The binder covered a largely helical surface of the bacterial glutamate mutase sigma subunit: a histidine-bearing loop, the helix that follows it, and a hydrophobic patch shared with a second helix.

Target sequence: MQQRKIILGVAASDAHAVANHLIAHALRGIGYTVVNLGTCTPVEEFAEACREHPDAEAVVIGSLNGHIHEDLRDLAATKAEGAIRCPVIVGGNLSVGSKKDPAALERLYRLGVDRIVNDPAALPAVLDELRATRPVAEPLLAVS

Starting minibinder, 87 residues: GRRERSIFFFSEEELIEILYEIAEELREIFRREKDKGEREKIVKEIEIEYIEVFRPFKENFNFEGVEEIVEVFLELIEEIYEEFDNQ

Co-folded model of the target and the binder:
């Protein structure tokens, strides 16, 4: 049976490994295949993982150190090039959700984040939702 | 049922396995990061994360000795730092 596959990691400037491994183990425990890139993972490494795992249904990126906007500055361009075609979920809550700053959340969506998950226990439900409504990437108009 | 209360319900053996995985991640980081100041910063961030992450997950560990296991791994994190610091 083909298992559901997730690419998981922690943003480029962030070495917070504890939540990362807990989340990987928890998802594996409920039947996911988790490609865990670990910590300090730049956007280009997430993109390489997507190329190696075209069957991954999502990229999940954790950030606890407050630098997620800087770490994801290249995400929108990377998605526009087609290097990441599955949904991108960001979590960590300590830098984004706990402050409830709408401008900070809006910046993440403009950077190309598809969903923000405040409680990692909600990841399976969010993944089910995204699978049911797989987003369609906007066409590139570079040839115009 | 209540068996699906949280995906973060871990046995003692699962916790020990996870903590060894974290220690190995740190060793991999230190194989790449040679700057002593950056290594010290990383160790401190991981130690703080242990405290902050395990606080909300304490109810998911229904066995004795969780705190002692975490304390042992905090010591392991420091030993790894010292191991690489002598290089």
């Amino acid at each position: 049976m083909q298992q559901r596959k997730i690419i998981l990691g922690v943003a480029a400037s962030d070495a917070h490994a504890v939540a990362n491994h807990l989340i990987a183990h928890a998802l594996r425990g409920i039947g996911y295949t988790v490609v865990n890139l670990g910590t300090c993972t730049p956007v280009e490494e997430f993109a390489e993982a997507c190329r190696e795992h075209p069957d991954a249904e999502a990229v999940v990126i954790g950030s606890l150190n407050g630098h997620i906007h800087e770490d994801l500055r290249d995400l929108a361009a990377t998605k526009a090039e087609g290097a990441i075609r599955c949904p991108v979920i960001v979590g960590g809550n300590l830098s984004v959700g706990s402050k409830k700053d709408p401008a900070a959340l809006e910046r993440l969506y403009r950077l190309g984040v598809d969903r923000i998950v405040n409680d990692p226990a909600a990841l399976p439900a969010v993944l089910d939702e995204l699978r049911a409504t797989r987003p369609v990437a906007e066409p590139l108009l570079a040839v115009s | 049922g209540r068996r699906e209360r949280s995906i973060f319900f871990f046995s003692e053996e699962e916790l020990i396995e996870i903590l060894y995985e974290i220690a190995e991640e740190l060793r991999e980081i230190f194989r790449r990061e040679k700057d002593k100041g950056e290594r010290e910063k990383i160790v401190k961030e991981i130690e703080i994360e242990y405290i902050e992450v395990f606080r909300p997950f304490k109810e998911n560990f229904n066995f004795e000795g969780v705190e002692e296991i975490v304390e042992v791994f905090l010591e392991l994190i420091e030993e790894i730092y010292e191991e690489f610091d002598n290089q």

All structures and effects were computed, and none was measured experimentally. Each round mutated the parent sequence, meaning the best binder so far.

## Round 1: positions 8 and 18

F8->M/I18->G changed a loop residue lying against target L22, I23, A26, P120 and A121, and a helix 1 residue touching target H21, L22 and H25. Computed binding went down sharply, with no reliable pose. Lost hydrophobic bulk and a helix loosened by glycine were both plausible causes.

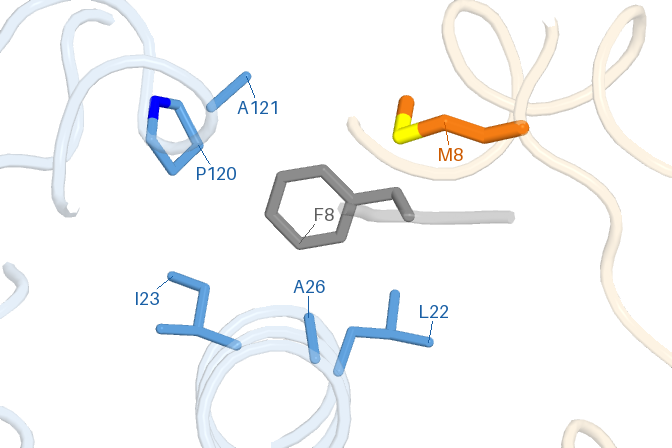
F8->M, overlaid on the parent pose, near target L22, I23, A26, P120 and A121 (old side chain gray, new orange, target blue). Only one of the repeated predictions is pictured each time, with dashes for its possible hydrogen bonds; the text follows the consensus of the predictions, so the two can differ.

## Round 2: position 46

I46->F enlarged a helix 2 residue that only grazed target A15, A17 and V18. Computed binding fell steeply. No dependable complex emerged, perhaps because the ring lacked room.

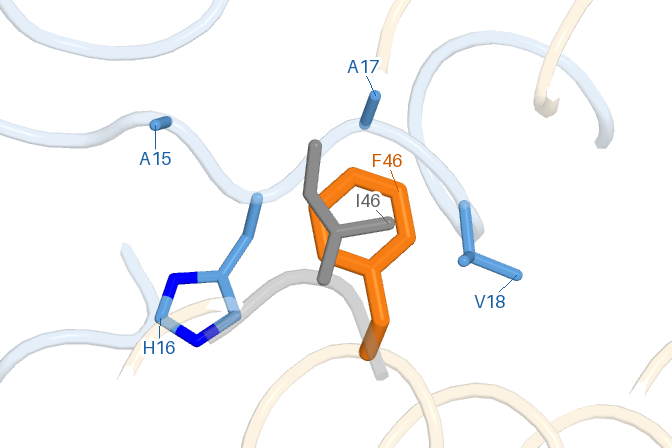
I46->F beside target A15, H16, A17 and V18.

## Round 3: position 49

E49->R reversed the charge of a helix 2 glutamate hydrogen-bonded to the backbone of target A17, V18 and A19. The result was a large drop in computed binding, and the binder could not be placed reliably. Those target residues begin a helix, where exposed amide NH groups probably suit a carboxylate far better than arginine.

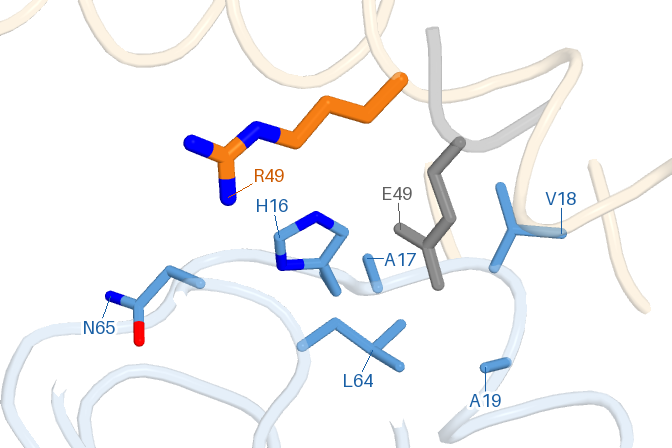
E49->R near target H16, A17, V18 and A19.

## Round 4: positions 10, 18 and 25

F10->I/I18->T/E25->H altered two residues resting on target L22 and H25, plus the glutamate hydrogen-bonded to target T39. Computed binding went far down, leaving no trustworthy pose. Reduced packing or lost hydrogen bonds could have been responsible.

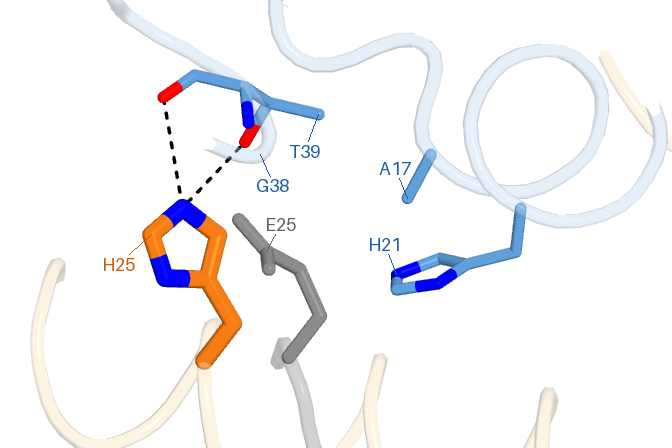
E25->H with target A17, H21, G38 and T39.

## Round 5: positions 10 and 52

F10->Y/E52->D added a hydroxyl to the loop ring touching target L22, H25 and A26, and shortened a helix 2 residue without steady target contact. Computed binding dropped heavily. The pose was uncertain, leaving hydroxyl burial and aspartate's poor helix propensity as guesses.

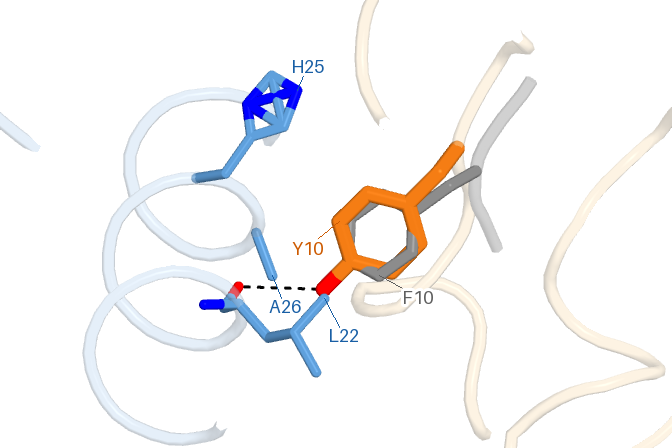
F10->Y against target L22, H25 and A26.

## Round 6: position 49

E49->D shortened the acid bonded to the start of the target helix. Computed binding went down. Aspartate kept the backbone hydrogen bonds but lost target L64, and binder E45 came near the like-charged target D14. Reach apparently mattered alongside charge.

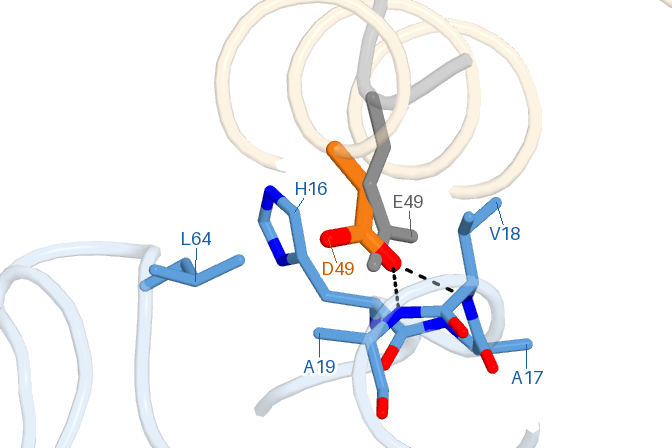
E49->D near target A17, V18, A19 and L64.

## Round 7: positions 4 and 7

In the binder's N-terminal loop, E4->M/I7->F replaced a glutamate with no steady contact and an isoleucine touching target A26, I30, A121 and P124. Computed binding went up, and this became the parent sequence. Binder F7 added target L27 and P120, while binder E21 gained a hydrogen bond to target H25. The methionine found no steady partner, so fuller packing by the ring seemed the likelier cause, though neither mutation was tested alone.

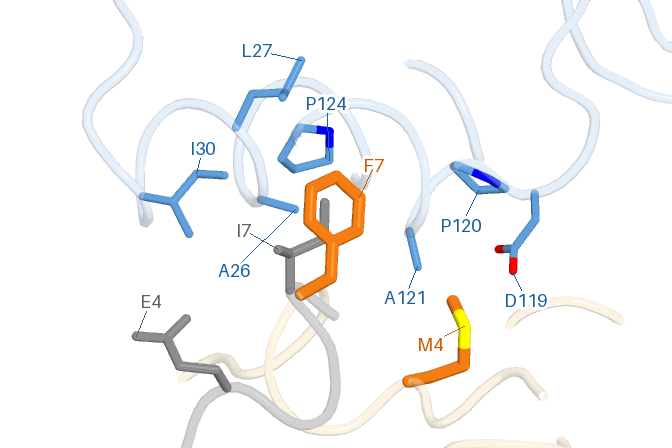
E4->M/I7->F near target A26, L27, I30, P120, A121 and P124.

## Round 8: position 21

E21->W replaced the helix 1 glutamate that touched target H21 and hydrogen-bonded to target H25. Computed binding went down a long way. Tryptophan retained only target H21, suggesting that bulk could not replace the polar contact.

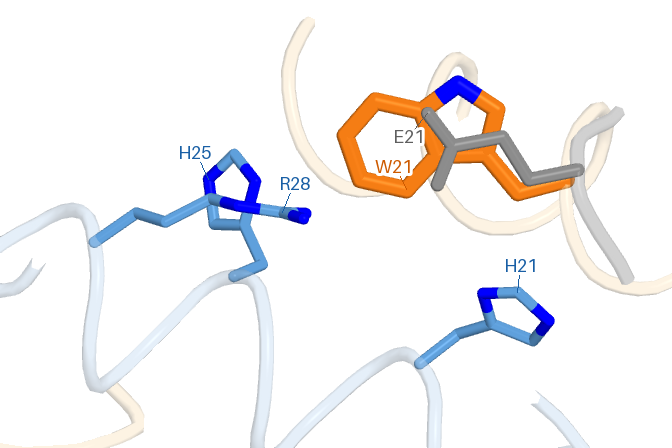
E21->W with target H21, H25 and R28.

## Round 9: positions 8, 10 and 49

F8->L/F10->Y/E49->K changed two rings lying on target L22 and A26, along with the acid capping the target helix. A steep fall in computed binding followed, without a credible pose. The charge reversal echoed round 3 and may have sufficed.

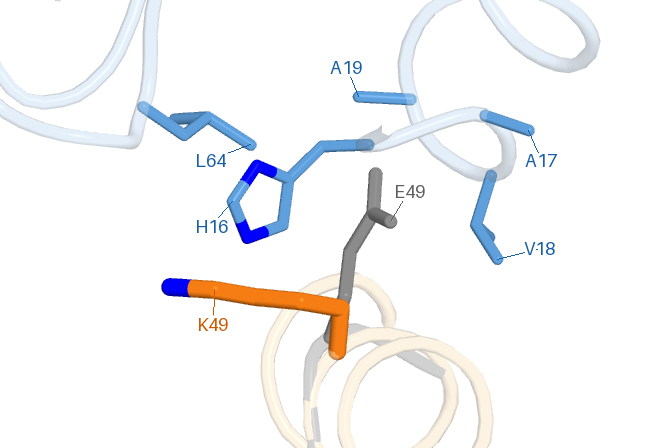
E49->K beside target H16, A17, V18 and A19.

## Round 10: positions 8 and 21

F8->Y/E21->Q modified the ring on target L22, I23, A26 and P120, and neutralized the acid bonded to target H25. Computed binding declined. Tyrosine kept only target L22, and glutamine lost target H25. Either a hydroxyl facing nonpolar surface or the missing bond could have contributed.

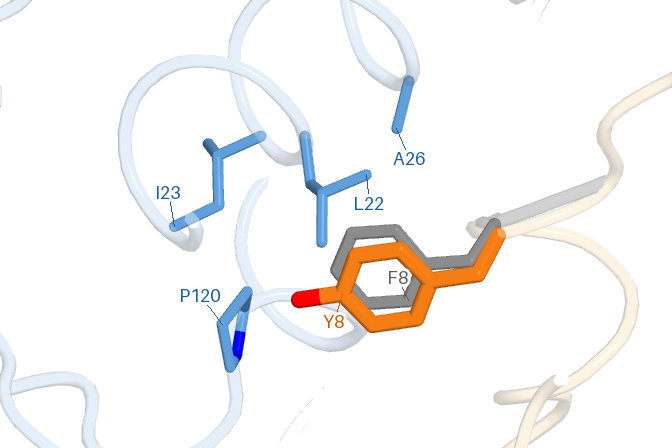
F8->Y near target L22, I23, A26 and P120.

## Round 11: position 57

F57->I swapped a helix 2 ring that had no steady target contact in the parent sequence. Computed binding rose, and the mutation was kept. Isoleucine reached target L22 and binder V53 gained target A19, so the smaller side chain may have let the helix settle closer.

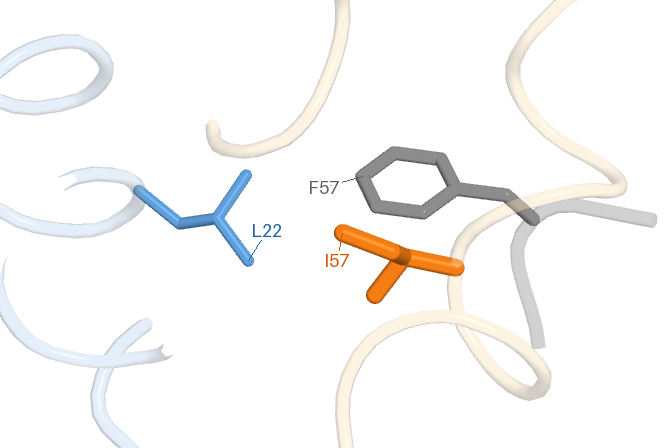
F57->I beside target L22.

## Round 12: positions 3, 8 and 22

R3->F/F8->W/I22->V changed an arginine brushing target A121, the ring on the hydrophobic patch, and an isoleucine against target V18 and H21. Computed binding went down. The new phenylalanine made no steady contact, tryptophan kept the old partners and valine added target A17, so the contacts did not clearly explain the loss.

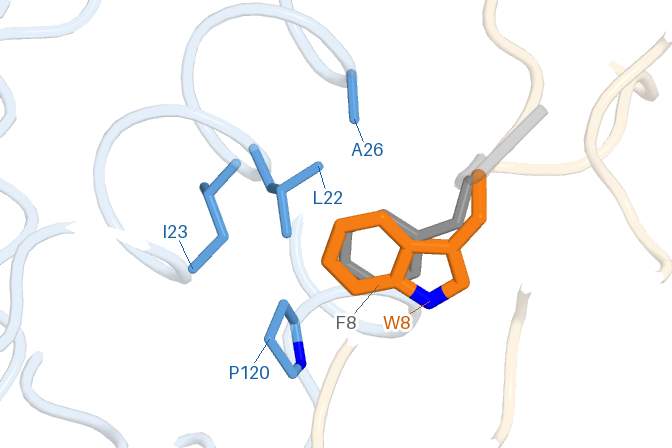
F8->W against target L22, I23, A26 and P120.

## Round 13: positions 4, 7 and 17

M4->Q/F7->M/E17->Q replaced a methionine by then touching target A121, the ring bridging both target helices, and a glutamate grazing target H25. This lowered computed binding. Both loop positions lost target A121, although binder Q17 settled against target H25. Thinner hydrophobic coverage was a likely cause.

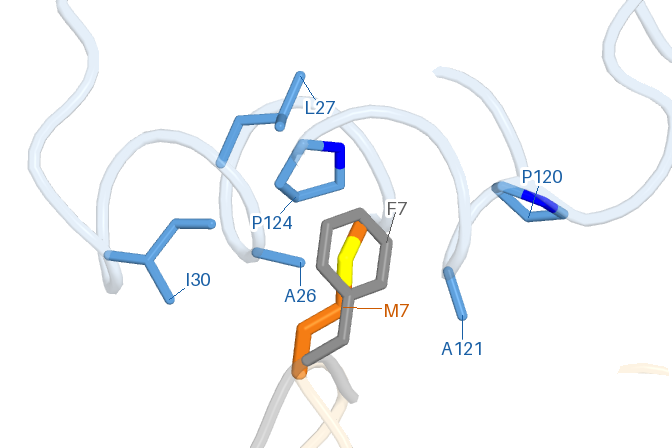
F7->M near target A26, L27, P120, A121 and P124.

## Round 14: positions 18, 25 and 49

I18->N/E25->Q/E49->Q put amides in place of the isoleucine on target L22 and the acids bonded to target T39 and the helix start. Computed binding plunged, and no reliable complex was predicted. Neutral amides probably accepted those bonds less well, and asparagine may have disrupted nonpolar packing.

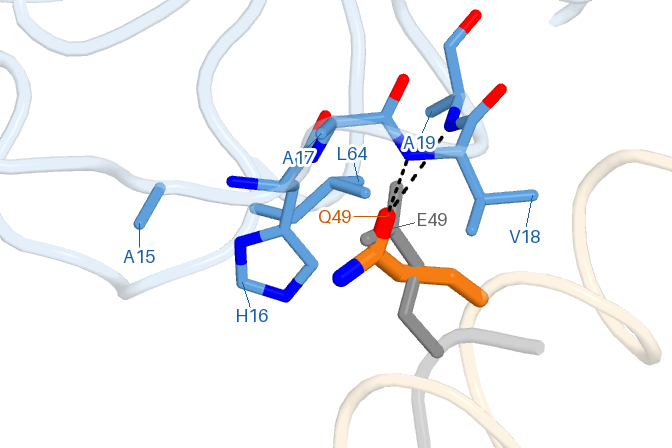
E49->Q with target H16, A17, V18 and A19.

## Round 15: positions 21 and 22

E21->D/I22->A shortened neighbors that together covered target V18, H21 and H25. Computed binding went down markedly. Both new residues merely skimmed the target, and binder F8 lost target L22 and I23. Helix 1 seemed to need longer side chains here.

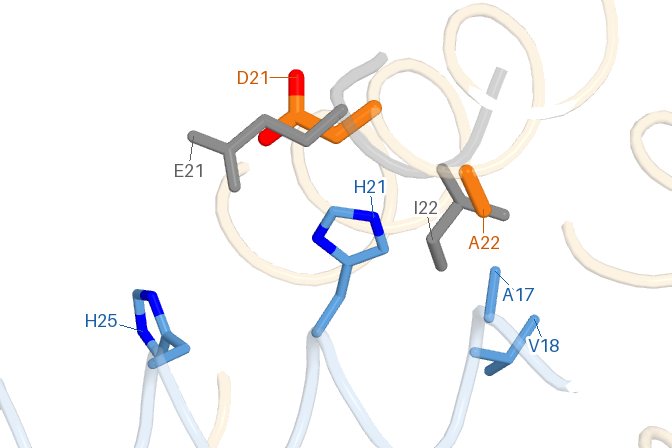
E21->D/I22->A near target A17, V18, H21 and H25.

## Round 16: positions 7, 45 and 70

F7->Y/E45->I/V70->S changed the ring on target A26, L27, P120, A121 and P124, a glutamate against target H16, and a helix 3 valine without steady target contact. Computed binding went up, and all three mutations entered the parent sequence.

The pose shifted. Binder Y7 moved to target L22, binder F8 left the patch, and binder M4 occupied it. Binder R2 reached target Y32, P124 and D128, while binder I45 stayed on target H16. The rearranged loop may have supplied the gain, but no single mutation could be credited.

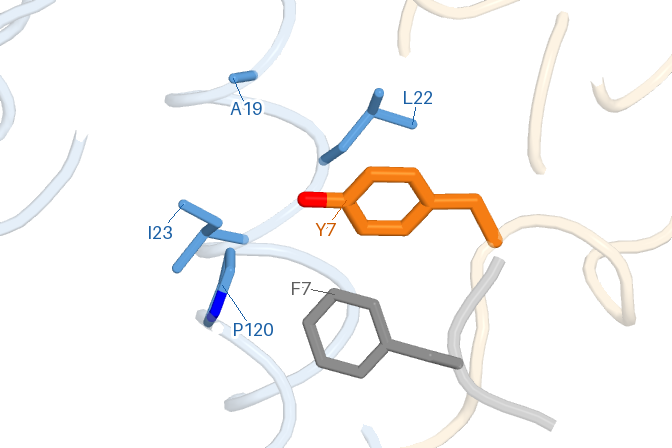
F7->Y, with the old binder overlaid on the new pose, near target A19, L22, I23 and P120.

## Round 17: position 50

Y50->F removed the hydroxyl from a helix 2 residue in faint contact with target V18. Computed binding fell sharply. The local contact was unchanged, yet binder R2 lost target Y32 and P124. The hydroxyl may have supported the pose indirectly, though the contacts did not show how.

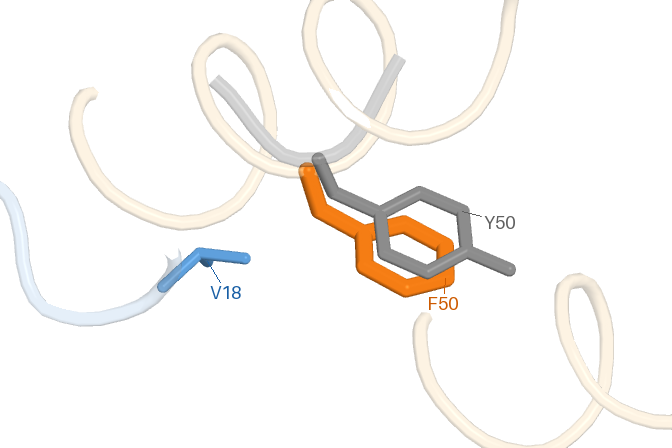
Y50->F beside target V18.

## Round 18: positions 2, 42 and 53

R2->Y/I42->T/V53->F replaced the arginine bonded to target Y32 and D128, an isoleucine on target A15 and a valine on target V18. The loss in computed binding was large. Tyrosine made no steady contact, threonine only brushed target A15, and phenylalanine moved to target L22. Binder R3 also lost its salt bridge to target D119, and binder M4 lost target I23 and A26, suggesting that the loop had loosened.

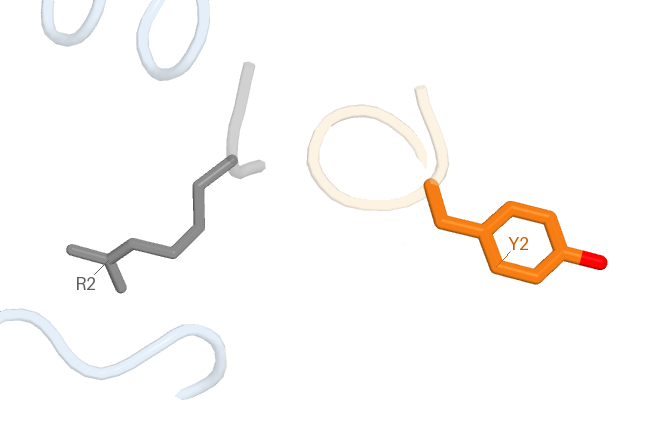
R2->Y, with the old binder overlaid on the new pose and no target residue close enough to draw.

## Round 19: position 14

E14->K reversed the charge of a helix 1 residue that was now hydrogen-bonded to target H25. Computed binding went down. Lysine hardly reached that histidine, the pose shifted, and binder R2 lost target Y32 and P124. Binder E21 took over the histidine bond, apparently without making up the difference.

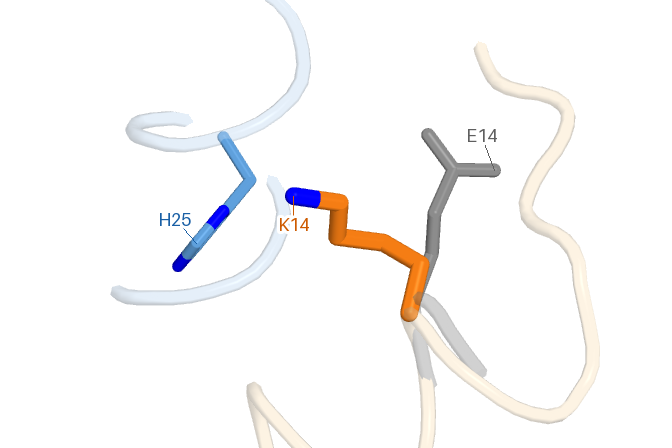
E14->K beside target H25.

## What the target favored

The best design came from round 16. It carried E4->M/I7->Y/E45->I/F57->I/V70->S, with computed binding far above the start and a confidently predicted interface.

Final sequence: GRRMRSYFFFSEEELIEILYEIAEELREIFRREKDKGEREKIVKIIEIEYIEVFRPIKENFNFEGVEEISEVFLELIEEIYEEFDNQ

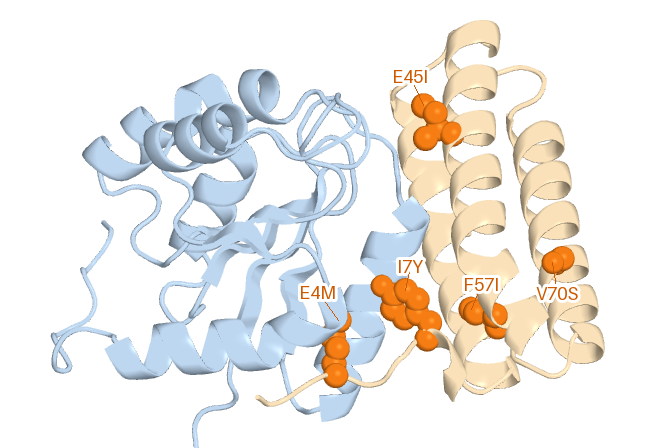
The final complex, with the target pale blue, the binder pale orange and side chains that differ from the start as orange spheres.

The predictions favored glutamates at the polar sites: binder E49 on the backbone of target A17, V18 and A19, binder E25 on target T39, and binder E14 on target H25. The evidence was clearest at position 49, whereas position 25 was only changed in combination. Every variant replacing binder E21 also lost ground. Between these acids, hydrophobic binder residues F10, I18, I22, V53 and F54 covered the target helix around V18 and L22, while binder I42, I45 and I46 lined target A15, H16 and A17.

At the patch between the target helices, the preferred model placed binder M4 on nonpolar surface, with binder R2 and R3 forming salt bridges to target D128 and D119, and binder Y7 nearby on target L22. In the binder, the predictions disfavored positive charge at 14 or 49, a shorter acid at 49, large rings at 21 or 46, and loss of the Y50 hydroxyl, as well as combinations that shrank the hydrophobic side chains at 18 or 22.